A phenylalanine on a β-strand lay amid the site that a nanobody was designed to cover on YtxJ, a bacillithiol system redox-active protein from Rhodothermus. Two valines and a histidine flanked it in the strand, and helix and loop residues completed the surface. Nothing was measured in the laboratory: all structures and binding effects were predicted by computation.

Target sequence: MRPEVPDLSLTPLTDEAGLEAALAHSYREPILLFKHSRWCGISHRVREDVLRVAAARSVPLYEVVVQTARPVSDAIARRLGIRHETPQAFVIYQGQVVFHASHYAITPDALNETLDQLDRACSSDG

Starting nanobody, numbered sequentially rather than by an antibody scheme: QVQLVESGGGVVQAGGSLRLSCAASGSSFFPFAMAWYRQAPGNVRRLVAAIYIAGGATNYEDSVRGRFTISRDNAENTVSLQMNSLKPEDTAIYYCNVRALSSGTRRITDSWGQGTQVTVSS

This is the structural model for those sequences.
Amino acid sequence: MRPEVPDLSLTPLTDEAGLEAALAHSYREPILLFKHSRWCGISHRVREDVLRVAAARSVPLYEVVVQTARPVSDAIARRLGIRHETPQAFVIYQGQVVFHASHYAITPDALNETLDQLDRACSSDG
Amino acid sequence: QVQLVESGGGVVQAGGSLRLSCAASGSSFFPFAMAWYRQAPGNVRRLVAAIYIAGGATNYEDSVRGRFTISRDNAENTVSLQMNSLKPEDTAIYYCNVRALSSGTRRITDSWGQGTQVTVSS
């Protein structure tokens, strides 16, 4: 057994070019996209779960902090067509939202269920 | 292959209600979202409402929020759209959509119903 935990790939999204790069990367593998609010207790609580899932699954995590990157947060809502909320999490694959949730609906169980389904579909090519 | 069977369209007076239903069947597909789209004459097909299977999150076009409710049946793979407080501008062909991960292709696919007409008279 390896002694190391998989590395967390956390990329802050601070401009729309970063968002476009994240969506492009979703064509290679699934990504997690998390809208974080620094002034929201729920957002702080669920953020730890999102980080833990991303690390355990070796899934790239992209994070927008709404207070410092409002234009990116707005662009996410426009590009994905999903109403803005915080905290909000997305699983994106091939530029498509496969899962989204807000507030306490962001759970490790829901995230892992989605990622398991993607793994099963991809490995069938195998 | 996914097969979609839609029902519930019709003619109704403004202020009235309709319930659309869509059953998805088939093998070797992993649905992650079910949705209703609509297309009015001369316009592109646009999302009305979607429901995501993991977690049950919903998404609505702004013009229908609070009036329409998308839900899944307990029997899975069946999606309904309860449409209340209907307006003439809701008149359109409504299409059921299933978005799925296709086994063996690594692709997200869309499957569409044939559409059901909803007509709201003044």
């Amino acid at each position: 057994m390896r002694p190391e935990v998989p590395d967390l790939s956390l990329t802050p999204l601070t401009d729309e070019a970063g968002l476009e790069a994240a969506l492009a990367h979703s064509y290679r593998e699934p990504i997690l996209l998390f809208k974080h609010s620094r002034w929201c207790g729920i957002s702080h609580r669920v953020r730890e779960d999102v980080l833990r899932v991303a690390a355990a699954r070796s899934v790239p995590l992209y994070e927008v902090v709404v207070q410092t990157a409002r234009p990116v947060s707005d662009a996410i809502a426009r590009r994905l067509g999903i109403r803005h909320e915080t905290p909000q999490a997305f699983v994106i694959y091939q530029g498509q939202v496969v899962f989204h949730a807000s507030h306490y609906a962001i759970t490790p169980d829901a995230l892992n269920e989605t990622l398991d389904q993607l793994d099963r579909a991809c490995s069938s090519d195998g | 292959q996914v097969q979609l069977v839609e029902s519930g369209g019709g003619v109704v007076q403004a202020g009235g209600s309709l319930r659309l239903s869509c059953a998805a069947s088939g093998s070797s597909f992993f649905p992650f979202a079910m949705a209703w789209y609509r297309q009015a004459p001369g316009n592109v097909r646009r999302l009305v409402a979607a429901i995501y299977i993991a977690g049950g999150a919903t998404n609505y076009e702004d013009s229908v929020r609070g009036r329409f409710t998308i839900s899944r049946d307990n029997a899975e793979n069946t999606v309904s759209l309860q449409m209340n407080s209907l307006k003439p501008e809701d008149t359109a062909i409504y299409y059921c959509n299933v978005r799925a991960l296709s086994s063996g292709t690594r692709r997200i696919t869309d499957s569409w119903g044939q559409g059901t007409q909803v007509t709201v008279s003044s």

In the starting model, the nanobody's CDR2 covered that phenylalanine, target Phe99, and its neighbours. CDR1 reached target Val98, Gln117 and Ala121, while CDR3 spanned target Tyr93, Gln94, Gln96 and the end of the helix. This design was the first reference, the best design so far, from which a mutant was made and against which it was judged.

## Mutant 1: position 103

Ser103Arg in CDR3 was predicted to be neutral and was not kept. Serine had only grazed target Ala121 and Ser124, and arginine merely brushed Ala121, consistent with a peripheral position.

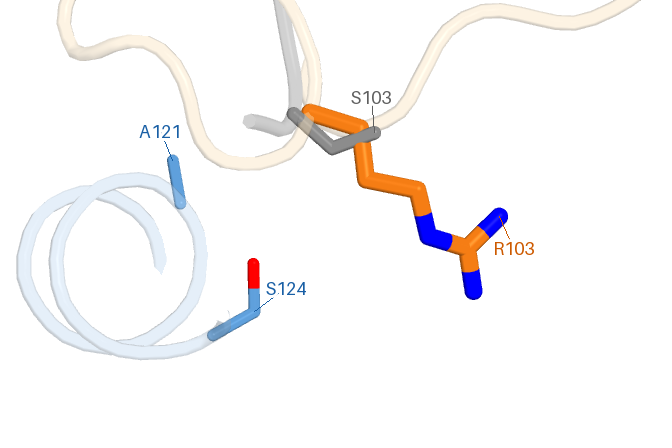
Ser103Arg beside target Ala121 and Ser124, with the old side chain gray, the new one orange and target residues blue. Throughout, dashed lines are the polar contacts of just the one model drawn; only those that persist from model to model count as bonds in the text.

## Mutant 2: position 103

Ser103Leu came out behind in the prediction. Leucine settled against target Ala121, but distant contacts shifted: binder Asn59 lost its hydrogen bond to the target Gly81 backbone, while binder Asp62 gained a salt bridge with target Arg83. These mixed changes offered no clear explanation.

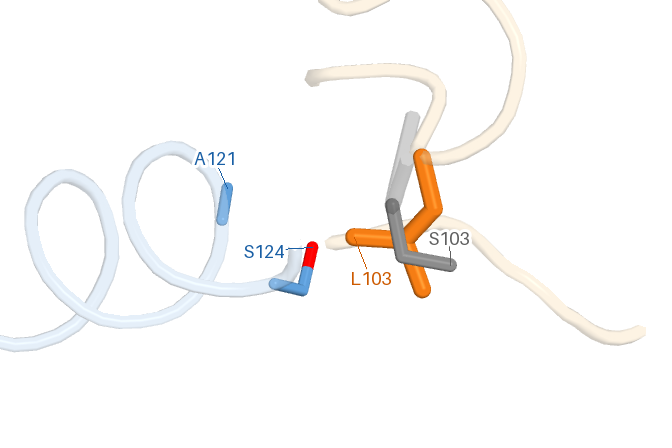
Ser103Leu beside target Ala121 and Ser124.

## Mutant 3: position 106

Arg106Asn in CDR3 left predicted binding about level, and the reference stood. Asparagine gave up contact with target Cys122 and a salt bridge to Asp125, but retained the backbone hydrogen bond to Gln94 and added a hydrogen bond to Tyr93. The salt bridge seemed dispensable, or was compensated.

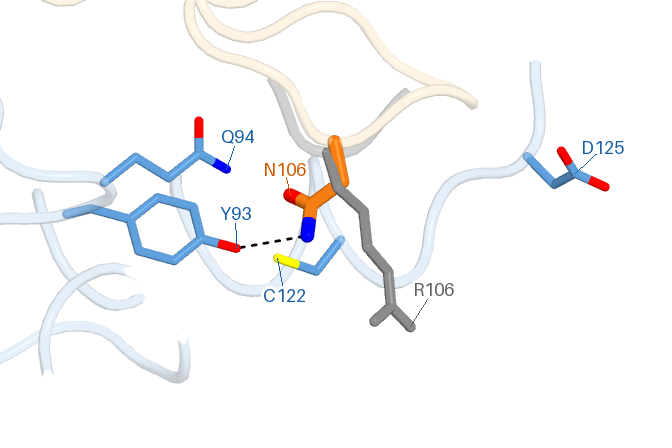
Arg106Asn with target Tyr93, Gln94, Cys122 and Asp125.

## Mutant 4: positions 30, 52 and 110

Phe30Ile, Tyr52Phe and Asp110Asn, one in each CDR, were together predicted to improve binding, and all entered the reference. Ile30 preserved the packing against target Gln117 and Ala121. Phe52, lacking the hydroxyl, added target Phe99 to its contacts with Val97, Val98 and His100, a largely nonpolar stretch suited to a plain ring.

Whereas Asp110 had no stable partner, Asn110 hydrogen-bonded to target Gln96, and binder Arg99 gained a bond to the target Val97 backbone. No single replacement could be given the credit.

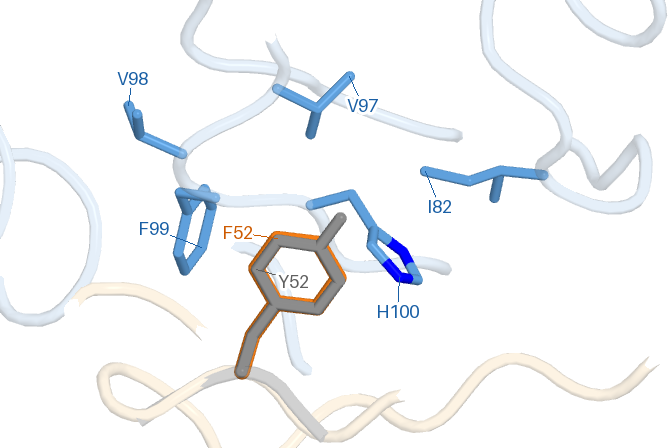
Tyr52Phe with target Ile82 and Val97 through His100.

## Mutant 5: positions 59, 107 and 110

Asn59Phe, Arg107Thr and Asn110Glu produced a large predicted loss. In CDR2, Phe59 traded the hydrogen bond to target Gly81 for broader packing across Ile82, Arg83 and His100. Glu110 lost the bond to target Gln96, while position 107 stayed marginal. The added packing probably could not repay the lost polar contacts.

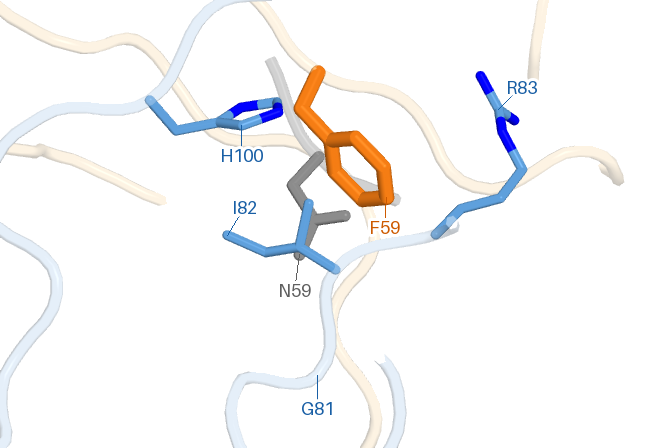
Asn59Phe with target Gly81, Ile82, Arg83 and His100.

## Mutant 6: position 55

Gly55Arg in CDR2 was predicted to impair binding severely. Glycine had just skimmed target Phe99, and the mutant could not be placed reliably. The loop may have lacked room for arginine or needed glycine's backbone flexibility.

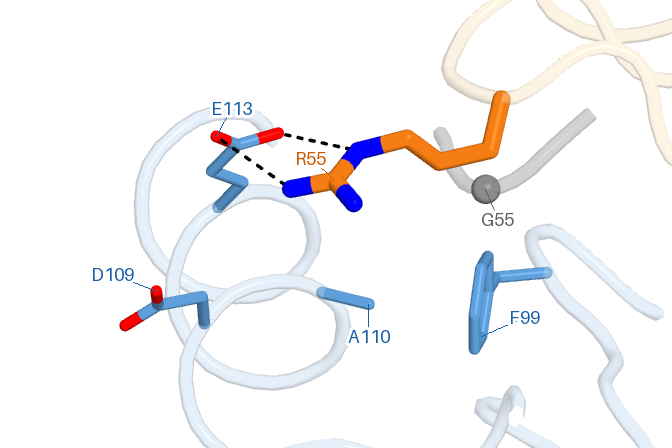
Gly55Arg near target Phe99, Asp109, Ala110 and Glu113.

## Mutant 7: position 54

Ala54Val in CDR2 brought a predicted gain and became the reference. Valine kept alanine's contacts with target Phe99 and Glu113 and also reached target Ala110, although binder Phe32 lost touch with target Thr114. The extra methyl groups probably filled space between strand and helix.

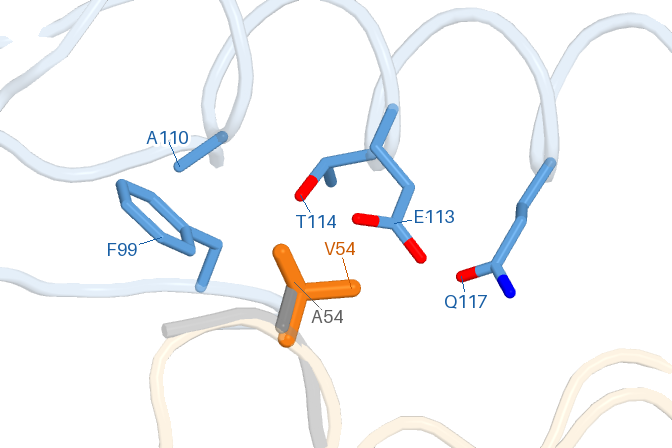
Ala54Val with target Phe99, Ala110, Glu113, Thr114 and Gln117.

## Mutant 8: position 108

Ile108Val in CDR3 made little predicted difference and was not adopted. Valine still lay against target Tyr93, Gln94 and Gln96, keeping the backbone hydrogen bond to Gln94 and adding another to Gln96. Binder Phe32 lost contact with target Gln117, but the shorter side chain apparently sufficed.

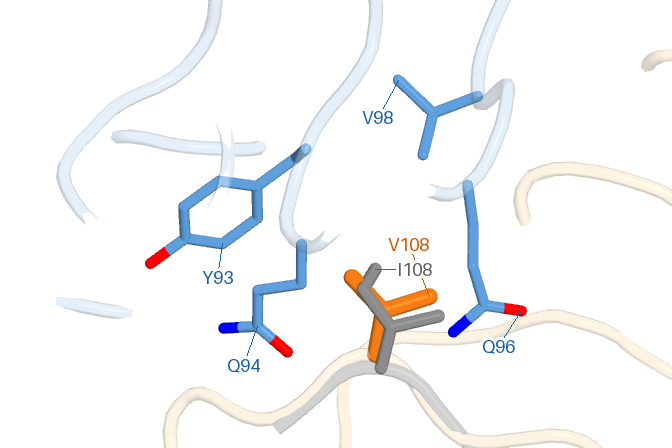
Ile108Val with target Tyr93, Gln94, Gln96 and Val98.

## Mutant 9: positions 99, 101 and 107

The CDR3 combination of Arg99Phe, Leu101Pro and Arg107Gly was predicted to be deleterious. The new phenylalanine touched target Gln96 and Val98 but could not supply arginine's hydrogen bonds to Gln96 and the Val97 backbone. Leucine had contacted target Tyr93, Leu118 and Ala121, whereas proline reached only Ala121. Either loss could have mattered, as could added flexibility from glycine.

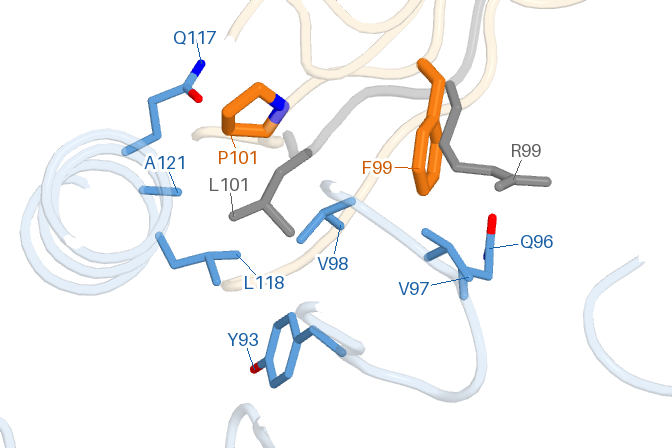
Arg99Phe and Leu101Pro with target Tyr93, Gln96, Val97, Val98, Leu118 and Ala121.

## Mutant 10: position 101

Leu101Glu came out far behind in the prediction, and no dependable binding geometry emerged. Leucine had occupied the hydrophobic patch of target Tyr93, Leu118 and Ala121, where a carboxylate would presumably shed water without finding a countercharge.

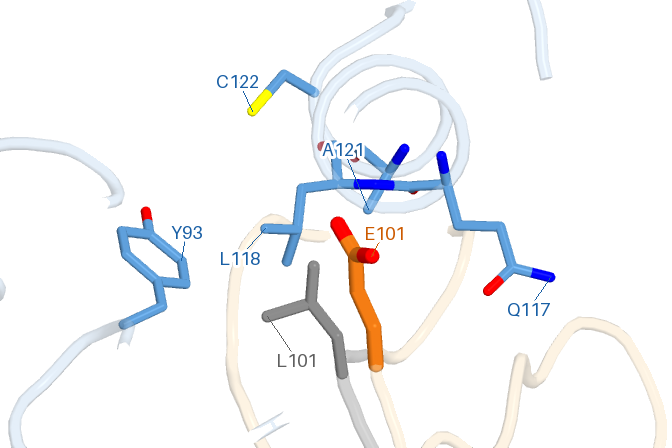
Leu101Glu, laid onto the reference pose, near target Tyr93, Leu118 and Ala121.

## Mutant 11: positions 57, 107 and 108

Ala57Pro, Arg107Pro and Ile108Val were predicted to be strongly deleterious. Local contacts changed little, but binder Ile30 withdrew from target Ala121, and binder Phe32 from target Gln117 and Leu118. Since Ile108Val alone had been neutral, backbone restriction by one or both prolines was the likelier cause.

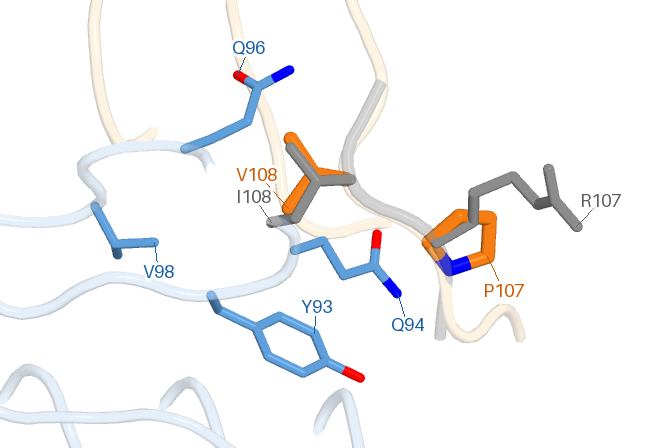
Ile108Val and Arg107Pro with target Tyr93, Gln94, Gln96 and Val98.

## Mutant 12: positions 52, 54 and 57

With Phe52His, Val54Asn and Ala57Gly in CDR2, predicted binding fell sharply. Yet each new residue formed hydrogen bonds: His52 to the target Val97 backbone, Asn54 to target Thr114 and Gln117, and Gly57 to target His100. Position 54 lost contact with target Ala110, and CDR1 lost some packing against the helix. The new bonds probably did not offset the cost of burying polar groups.

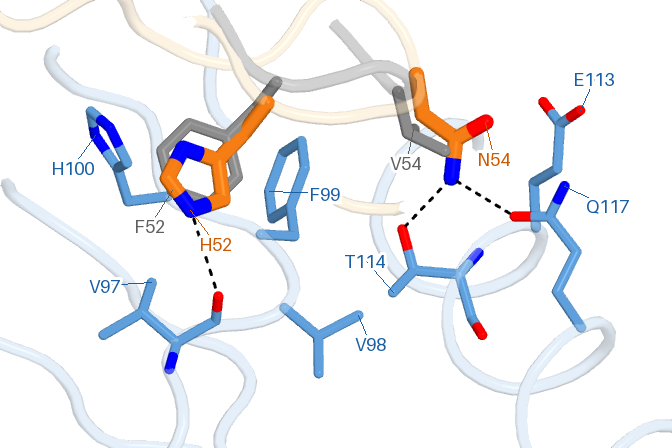
Phe52His and Val54Asn with target Val97 through His100, Glu113, Thr114 and Gln117.

## Mutant 13: positions 103, 107 and 110

Ser103Lys, Arg107Tyr and Asn110Arg gave a predicted loss. Positions 103 and 107 remained peripheral, and Arg110 still hydrogen-bonded to target Gln96. However, binder Phe32 parted from target Gln117 and Leu118, and binder Phe52 from target Phe99, suggesting an indirect disturbance of the fit.

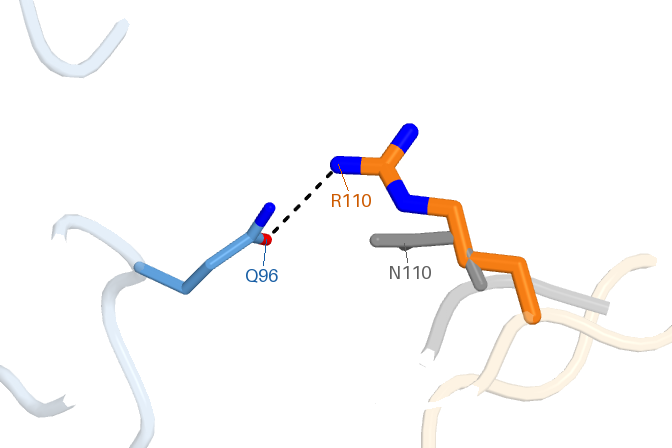
Asn110Arg beside target Gln96.

## Mutant 14: positions 54, 106 and 108

Val54Lys, Arg106Asp and Ile108Tyr were predicted to impair binding greatly. No trustworthy model of the complex was obtained, so the cause remained open. A charge against target Phe99, an acid near target Asp125 and a bulky ring beside target Tyr93 were all plausible liabilities.

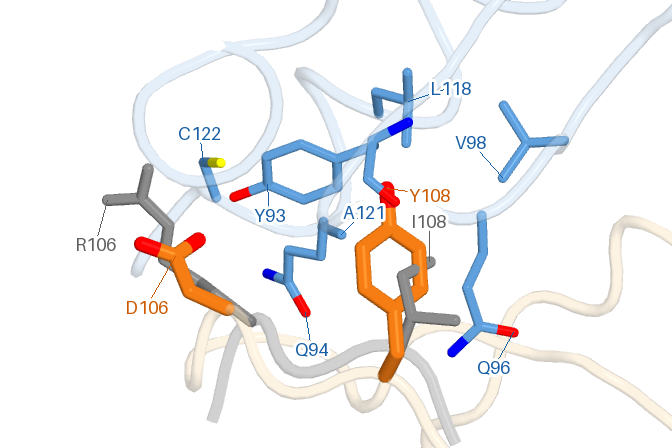
Ile108Tyr and Arg106Asp, laid onto the reference pose, near target Tyr93, Gln94, Gln96 and Cys122.

## Mutant 15: position 108

Ile108Leu roughly tied with the reference in the prediction and did not replace it. Leucine kept the backbone hydrogen bond to target Gln94 while shifting some packing from Gln94 to Val98, and binder Leu101 lost contact with target Leu118. The position seemed to tolerate different aliphatic shapes.

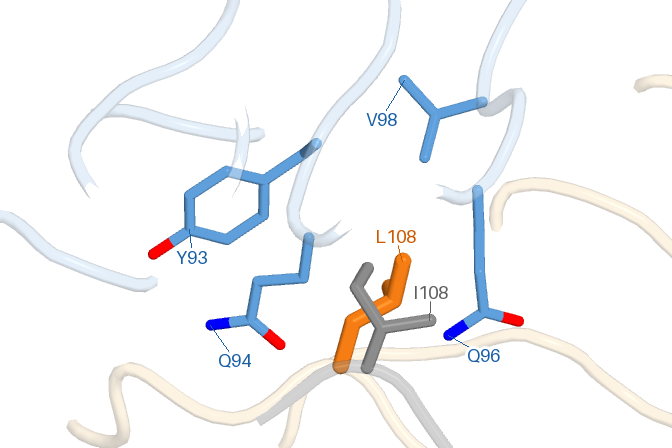
Ile108Leu with target Tyr93, Gln94, Gln96 and Val98.

## Mutant 16: positions 57, 104 and 108

Ala57Ser, Gly104Arg and Ile108Leu were jointly predicted to be neutral and were not retained. Serine stayed against target His100 and added a hydrogen bond to its backbone. Arg104, like glycine, found no lasting partner, and Leu108 again reached target Val98. The added contacts brought no evident net benefit.

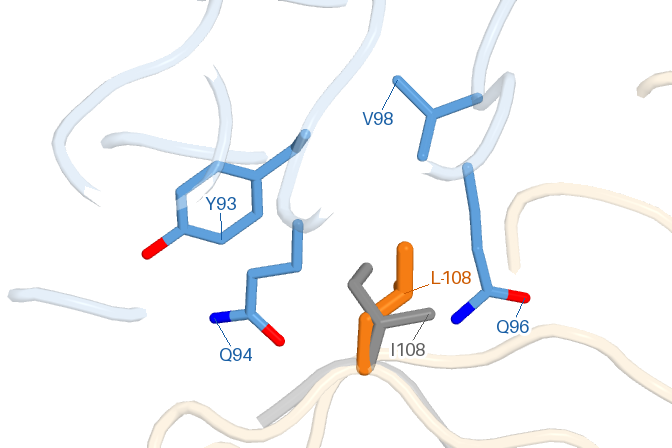
Ile108Leu in mutant 16, with target Tyr93, Gln94, Gln96 and Val98.

## Mutant 17: positions 99, 107 and 110

Arg99Tyr, Arg107Leu and Asn110Glu led to a large predicted loss. Tyrosine rested on target Gln96 without arginine's hydrogen bonds, Glu110 disengaged from the target, and Leu107 stayed marginal. Binder Phe32 also lost target Gln117 and Leu118. Dismantling the polar network around target Gln96 probably contributed.

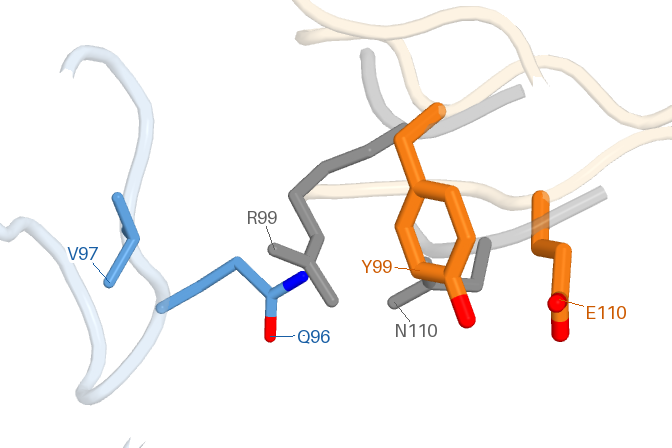
Arg99Tyr and Asn110Glu with target Gln96 and Val97.

## What the predictions favored

The best design was mutant 7, carrying Phe30Ile, Tyr52Phe, Ala54Val and Asp110Asn. It came out far ahead of the start in the prediction, with a confidently modelled interface.

Final sequence: QVQLVESGGGVVQAGGSLRLSCAASGSSFIPFAMAWYRQAPGNVRRLVAAIFIVGGATNYEDSVRGRFTISRDNAENTVSLQMNSLKPEDTAIYYCNVRALSSGTRRITNSWGQGTQVTVSS

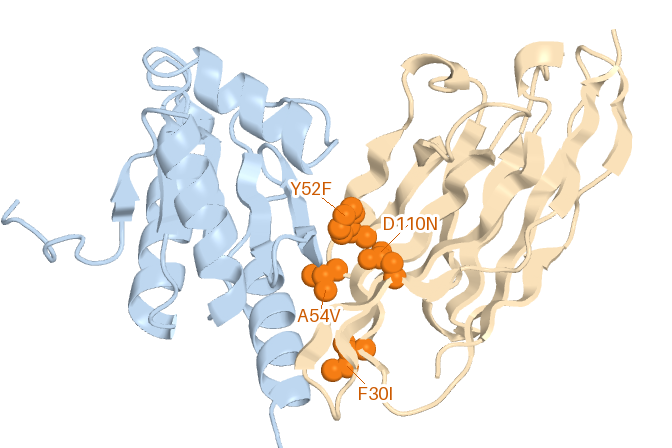
The final complex, with the target pale blue, the binder pale orange and side chains that differ from the start as orange spheres.

The predictions favored nonpolar binder side chains across the strand and helix: phenylalanine at 52 along target Val97 through His100, valine at 54 between target Phe99 and Ala110, and leucine at 101 against target Tyr93, Leu118 and Ala121. Binder Ile30 and Phe32 completed this packing, and position 108 accepted isoleucine, valine or leucine. Only Ala54Val was isolated as a predicted gain.

The favored polar contacts ran from binder Arg99 and Asn110 to target Gln96, from Arg99 and Asn59 to the target backbone, and from the binder backbone at 106 and 108 to target Gln94.

The predictions disfavored glutamate at binder position 101, arginine at 55 and leucine at 103. With less certainty, because the replacements came in groups, they also disfavored polar or charged residues at 52 and 54, aromatics at 59, 99 and 108, charged residues at 110, and new prolines in CDR2 or CDR3. Extra hydrogen bonds were no substitute for a close nonpolar fit.